The target was a polynucleotide kinase PNKP phosphatase domain-containing protein from Candidatus Thorarchaeota archaeon SMTZ-45.

Target sequence (possibly a single domain): MATYAVDIDGTLCVEDRDWWKYAEAKPIKRNIAKINRLYREGHTIVLYTSRYEDDREVTAKWMKKHGVNYHRIEFGKFRADFYIDSVAKRPEEL

Starting nanobody, numbered sequentially: QVQLQESGGGLVQAGGSLRLSCAKSGRGSSSLDVGWFRQAPGKEREFVAAIKWSSGRTNYADSVKGRFTILRDKGMNTAYLQMNSLEPEDTAVYYCAAINRLLVSGEENKFWGQGTQVTVSS

Predicted starting complex, target first:
């Protein structure tokens, strides 16, 4: 049983840096299915995003519309070109 | 029903400046974000600049960074696009859009103005 911190833009939806398009973001259905499987297996799913807190409502509505199962959303992830982390996984590894 | 009134377009020489205005009105308009878009003849409408109404956070297309500034006046419920160092390739119809970023439908989350012509002569 593990906790997964799951990115949103580029992972669950097609990445677009434009905040005004969040409501229209295209889902990456294969990745959503993988996250939902982890959820059903009893893992904790925390969405971890560089989006700002004032995008919480549109983000949560989008997750509900596209059937993403999660426990909470953490905003304010530091935006970087690359993340180097010993426990990082790519969506393809799931 | 949200309505937008654009103004400030016109003819200007290269290197000149213009300021566009986009006044929002109608029920629910005061919380909506604003974007500016433009469309040159025979081209698709393209993004220029946007401002998040609550925070004042802005975004710009690369082609206008450093030359254009989007501003908001919450009291007047109005956004502005200050356009400096205008170039002939900035010639287009400029549209403002009020954006309902809470509408998660994939369609119709923007209310469009009629457009205002900006023509930059060489």
């Amino acid at each position: 049983m593990a906790t997964y911190a799951v990115d949103i833009d580029g992972t669950l939806c097609v990445e677009d840096r434009d905040w005004w398009k969040y409501a229209e973001a295209k889902p990456i259905k294969r990745n959503i299915a993988k996250i939902n499987r982890l959820y059903r297996e009893g893992h904790t799913i925390v969405l971890y995003t560089s989006r700002y807190e004032d995008d919480r409502e549109v983000t949560a509505k989008w997750m509900k519309k596209h059937g993403v199962n999660y426990h909470r959303i953490e905003f304010g992830k530091f935006r970087a070109d690359f993340y180097i982390d010993s426990v990082a996984k790519r969506p393809e590894e799931l | 029903q949200v309505q937008l009134q654009e103004s400030g377009g016109g003819l200007v020489q290269a290197g000149g400046s213009l300021r566009l205005s986009c006044a929002k009105s109608g029920r629910g308009s005061s919380s909506l974000d604003v974007g500016w878009f433009r469309q040159a003849p025979g081209k698709e409408r393209e993004f220029v600049a946007a401002i998040k109404w609550s925070s004042g956070r802005t975004n710009y297309a690369d082609s206008v960074k450093g030359r254009f500034t989007i501003l908001r006046d919450k009291g007047m419920n109005t956004a502005y696009l200050q356009m400096n160092s205008l170039e002939p390739e900035d010639t287009a119809v400029y549209y403002c859009a009020a954006i309902n970023r809470l509408l998660v439908s994939g369609e119709e989350n923007k209310f469009w103005g009629q457009g205002t012509q900006v023509t930059v002569s060489s």

All structures and binding outcomes were computed, and none was tested experimentally.

The A50Y/K52Y/N109L form of the binder was predicted to grip the target more tightly than the starting design. In CDR2, A50 had touched target W20, whereas Y50 reached both W19 and W20. Binder K52 had formed salt bridges with target D54 and D55; the tyrosine kept contact with both, hydrogen-bonded to D55 and lay against target W19 and Y52. CDR3 position 109 remained peripheral. Aromatic packing may have outweighed the lost charge pairs, although no mutation was isolated. This mutant became the running best.

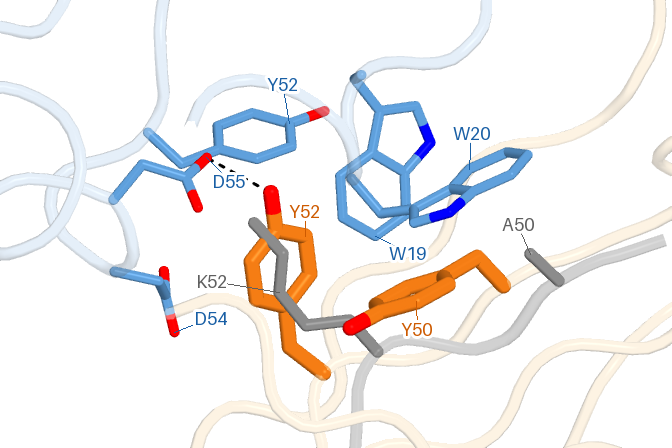
K52Y and A50Y beside target W19, W20, Y52, D54 and D55, with old side chains gray, new ones orange and target residues blue. Each close-up shows one of several predicted models, with close polar atoms joined by dashes; a bond that most other predictions lack is treated as absent in the text.

The T58I mutation compromised predicted affinity and was not kept. Neither threonine nor isoleucine at this CDR2 position made steady contact with the target, so the contacts did not explain the loss.

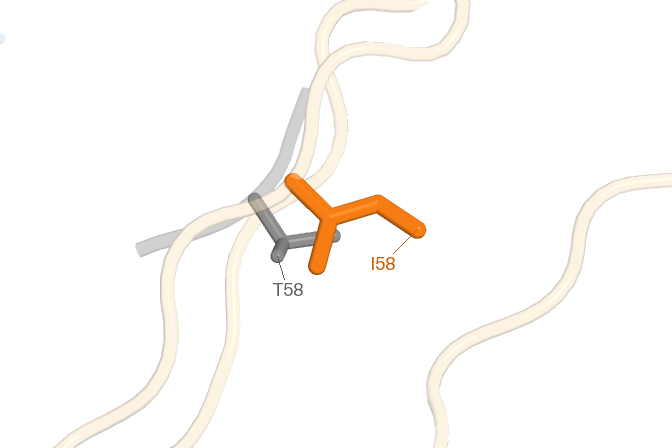
T58I, with no target residue close enough to be drawn.

When L103F/K110F was introduced, predicted binding went up. In CDR3, L103 had only grazed target A23 and E24, but the larger F103 rested against both. Binder F110 lay on target W20, as the lysine had, and binder L109 now joined it there. Fuller nonpolar coverage plausibly accounted for the gain, and both mutations entered the running best.

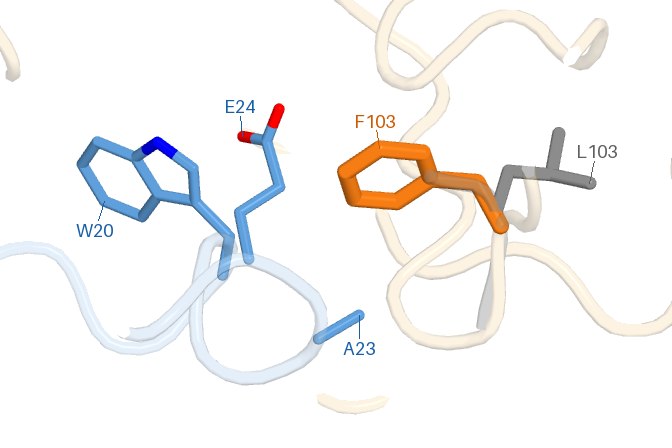
L103F with target W20, A23 and E24.

The S55R/I99Y form was predicted to hold the target far less tightly and was discarded. Binder S55 in CDR2 had hydrogen-bonded to target D54, while I99 in CDR3 had brushed target W20. The mutant could not be placed on the target with confidence. Either larger side chain might have crowded the interface.

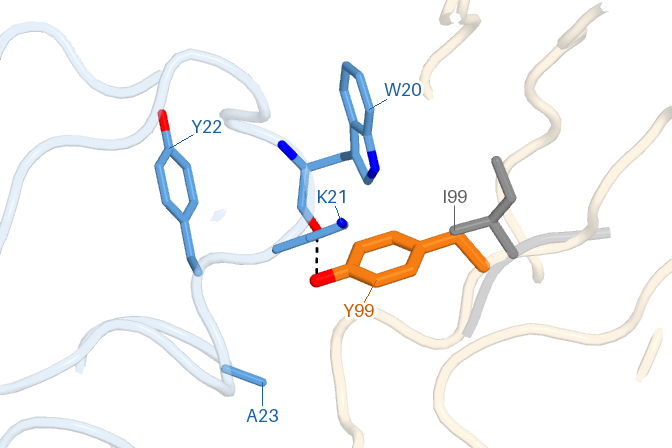
I99Y with target W20, K21, Y22 and A23.

The R57W/L109W mutations severely compromised predicted affinity, leaving the running best unchanged. Binder R57 in CDR2 had lain against target Y52 and formed a salt bridge with D54, and binder L109 had contacted target W20. No reliable complex emerged. Tryptophan could not supply the arginine's charge, and its bulk may have fitted poorly at either site.

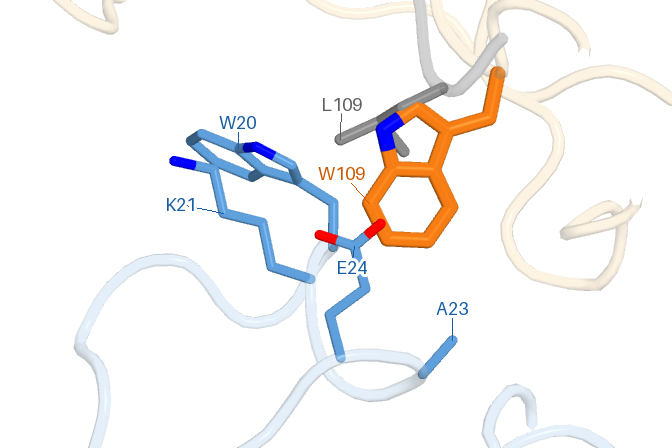
L109W with target W20, K21, A23 and E24.

With Y50A/Y52T/F110K, predicted binding fell sharply, and the mutant was dropped. Binder Y50 and F110 had covered target W20, and both binder tyrosines had touched target W19, with binder Y52 also hydrogen-bonding to W19 and D55. The binding mode became uncertain, probably because so much aromatic surface was removed at once.

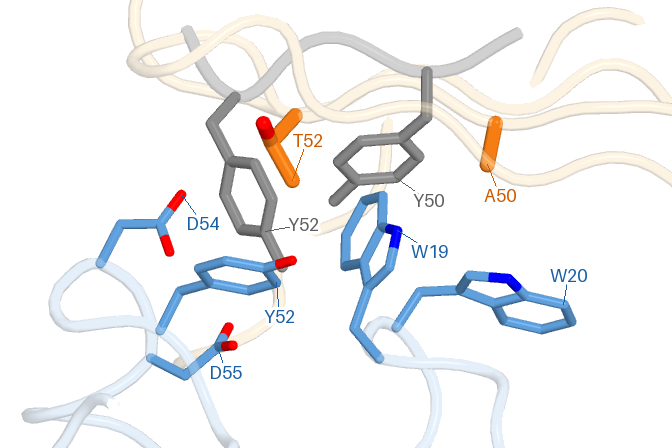
Y52T and Y50A with target W19, W20, Y52, D54 and D55.

The N59S/I99P/R101K form had a much weaker predicted grip and was set aside. Binder S59 still touched target W19, but P99 made no steady contact. In CDR3, R101 had lain on target W20, hydrogen-bonded to the D54 backbone and paired with D55; lysine retained only the salt bridge. Binder L102 and F103 also lost target V58 and E24, respectively. Proline may have distorted the loop, or arginine's broad guanidinium group may have been needed.

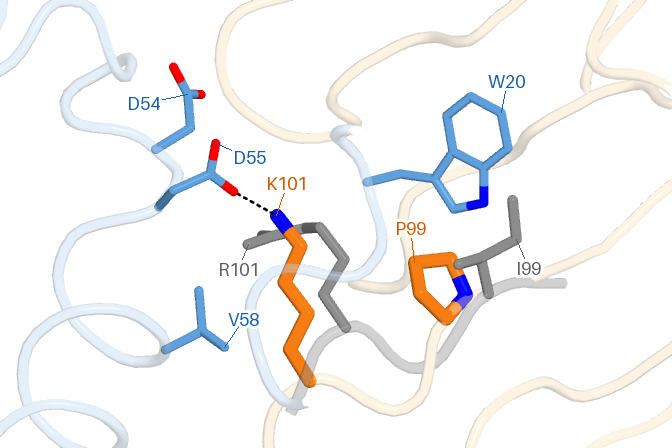
R101K and I99P with target W20, D54, D55 and V58.

The Y52K/R57H/F110Y mutations greatly reduced predicted affinity and were not retained. They replaced the binder ring lying between target W19 and D55, exchanged the partner of target D54 for a shorter, mostly neutral residue, and added a hydroxyl beside target W20. No dependable pose was obtained, and the contributions could not be separated.

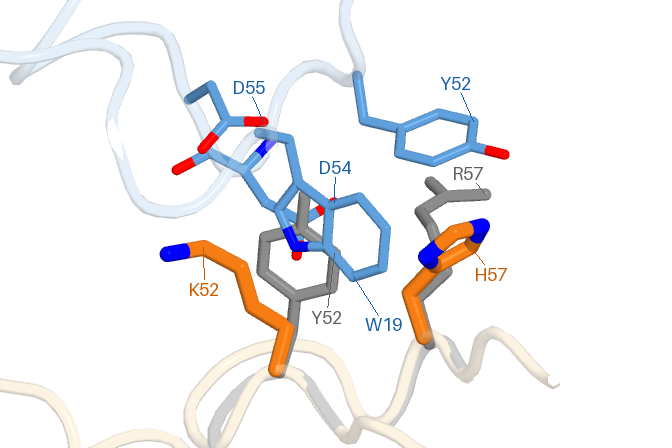
Y52K and R57H laid onto the earlier design's pose, with target W19, Y52, D54 and D55.

On introduction of N59I, predicted binding rose. In CDR2, N59 had contacted only target W19, whereas isoleucine reached target Y52 as well. The hydrogen bond from binder Y52 to target W19 disappeared, suggesting that nonpolar packing against these rings mattered more than that bond. N59I was carried into the running best.

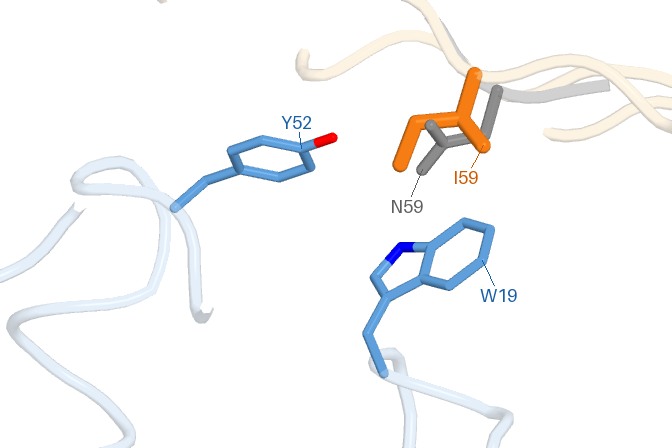
N59I with target W19 and Y52.

The S55L form was expected to grip the target less tightly and was not kept. The binder serine had hydrogen-bonded to target D54, which leucine scarcely reached. New packing of binder R57 on D54 evidently did not compensate, consistent with a small polar side chain suiting this carboxylate.

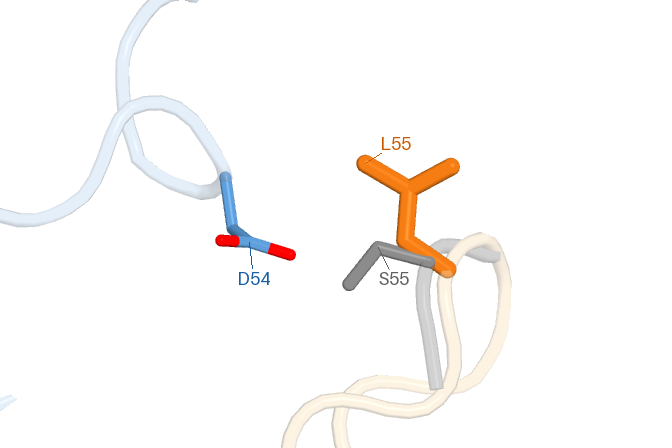
S55L with target D54.

The Y52D mutation in the binder severely compromised predicted affinity and was discarded. The tyrosine had contacted target W19, Y52, D54 and D55 and hydrogen-bonded to D55, whereas the aspartate mutant had no trustworthy placement. Loss of the ring was probably compounded by repulsion from the target's aspartates.

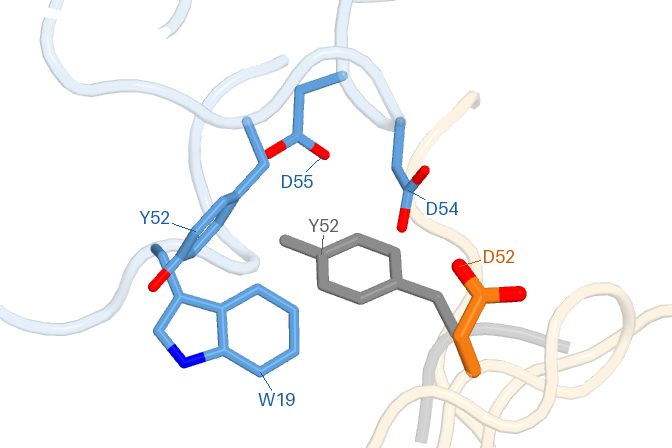
Binder Y52D with target W19, Y52, D54 and D55.

When binder Y52V was made instead, predicted binding dropped steeply, and the running best stood. Valine touched only target D54, and binder I59 lost contact with target Y52. A new salt bridge between binder R57 and target D55 did not offset this. Because valine is uncharged, the result suggested that the tyrosine's reach and hydrogen bond were valuable in themselves.

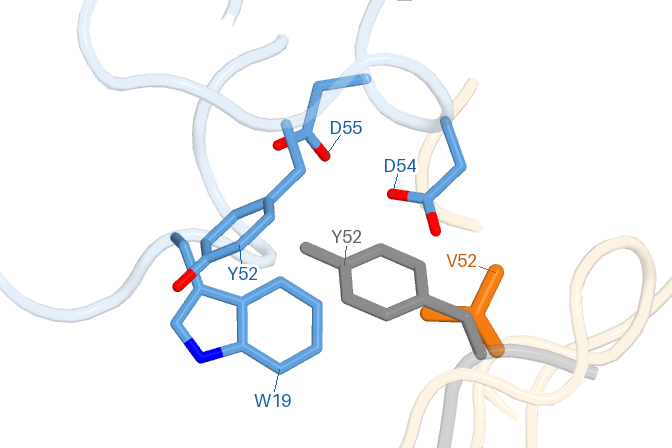
Binder Y52V with target W19, Y52, D54 and D55.

The F110Y form bound less tightly in the prediction and was not adopted. Binder Y110 kept the phenylalanine's contact with target W20, added a hydrogen bond to it and reached target K21. Meanwhile, binder Y52 exchanged its packing on target W19 for a hydrogen bond. The hydroxyl may have shifted the fit unfavorably, but the contacts offered no clear explanation.

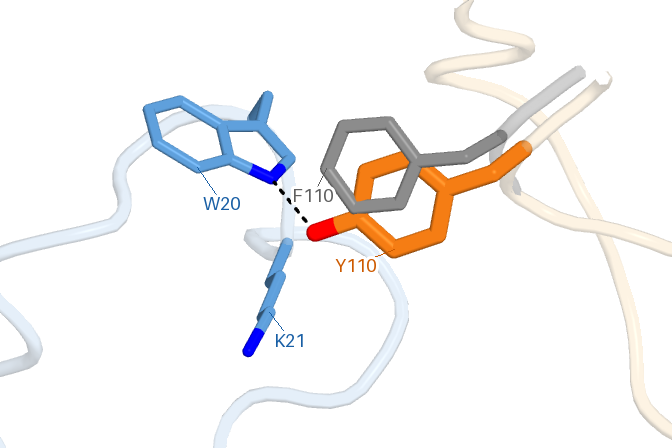
F110Y with target W20 and K21.

The I59A/F110Y mutations lowered predicted affinity and were dropped. Binder A59 touched target W19 but no longer reached target Y52. Binder Y110 again hydrogen-bonded to target W20, and binder Y52 again lost its packing on W19. Since F110Y alone had been unfavorable, any separate cost of the alanine remained unresolved.

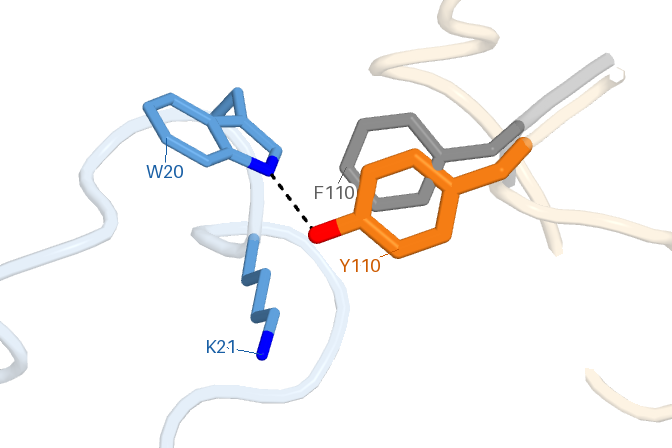
F110Y in the double mutant, with target W20 and K21.

With Y50N/Y52R, predicted binding went down sharply, and neither mutation was kept. The binder tyrosines had together covered target W19, W20, Y52, D54 and D55, and without them no convincing complex formed in the model. Arginine could in principle pair with the aspartates, but charge apparently could not replace both rings.

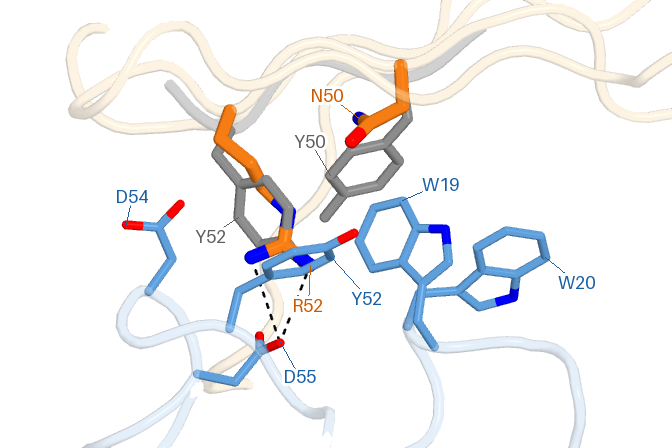
Y52R and Y50N with target W19, W20, Y52, D54 and D55.

The I59L/L109F form was predicted to hold the target less firmly, so the running best was retained. Binder L59 contacted target W19 and Y52, as isoleucine had. Binder F109, however, left target W20 and merely skimmed E24, and binder R101 also lost W20. Thinner coverage of that tryptophan was a plausible cause, although neither mutation was tested alone.

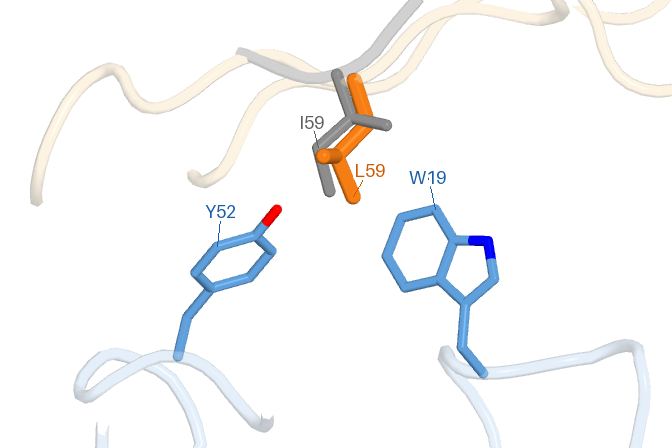
I59L with target W19 and Y52.

The Y52R/I99E/R101Y mutations cut predicted affinity substantially and were discarded. They removed the binder tyrosine's hydrogen bond and binder R101's salt bridge, both to target D55, and put a charge where binder I99 had rested on target W20. The mutant's position on the target was undetermined, and any of these changes could have been responsible.

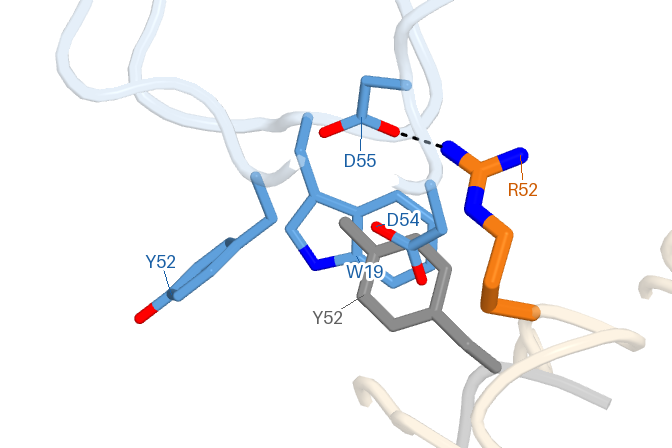
Binder Y52R with target W19, Y52, D54 and D55.

When R101Y/L102M was introduced, predicted binding fell markedly, and the mutant was not kept. Binder Y101 touched target W20 and V58 and hydrogen-bonded to D55, but lacked the arginine's salt bridge and its bond to the D54 backbone. Binder M102 preserved the leucine's contacts with target E57 and V58, both helical, and added K61. The loss of arginine therefore seemed the likelier cause, though it was not isolated.

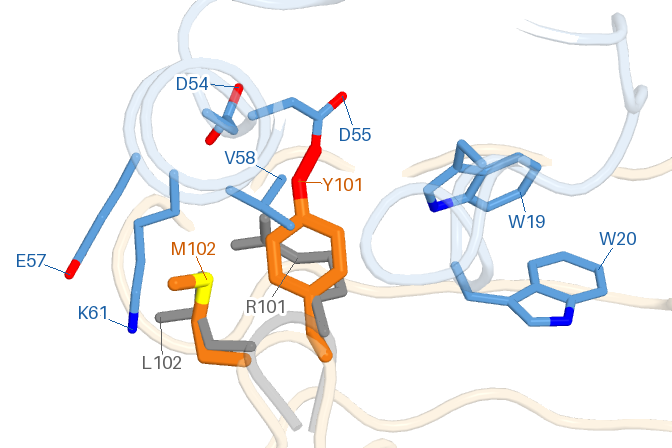
R101Y and L102M with target W19, W20, D54, D55, E57, V58 and K61.

The best design overall carried A50Y/K52Y/N59I/L103F/N109L/K110F. It was predicted to bind far better than the starting nanobody, although its modelled interface was only moderately confident.

Final sequence: QVQLQESGGGLVQAGGSLRLSCAKSGRGSSSLDVGWFRQAPGKEREFVAYIYWSSGRTIYADSVKGRFTILRDKGMNTAYLQMNSLEPEDTAVYYCAAINRLFVSGEELFFWGQGTQVTVSS

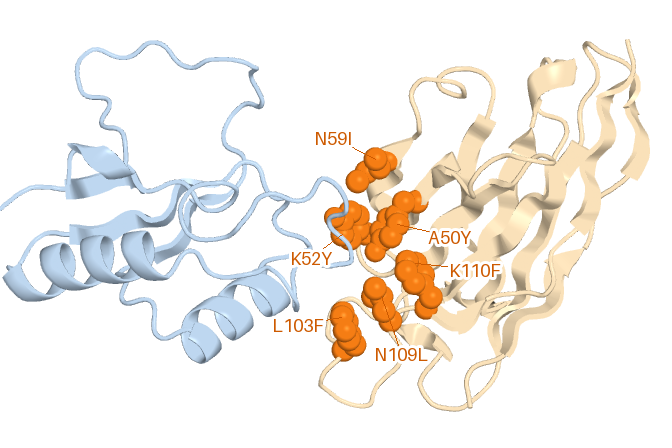
The final complex, with the target pale blue, the binder pale orange and side chains that differ from the start shown as orange spheres.

The predictions favored aromatic and aliphatic cover for the target's loop tryptophans, W19 and W20. Binder Y50 and framework F47 touched both, while F37, I99, L109 and F110 surrounded W20. Isoleucine was preferred to asparagine at binder position 59, where it spanned target W19 and Y52. Tyrosine at binder position 52 linked these rings to the acidic pair D54 and D55. That pair was best served by a small hydrogen-bonding residue at binder position 55 and by arginines at 57 and 101. Binder L102 on target E57 and V58, and F103 on A23 and E24, completed the interface.

The predictions disfavored small or acidic replacements for binder Y52, leucine at 55, isoleucine at 58 and tyrosine at 110. Mutants that replaced R57, I99 or R101, or put an aromatic residue at 109, also fared worse, although these always carried other mutations. An added hydrogen bond or salt bridge did not by itself improve predicted binding when packing on the target's aromatic residues was lost.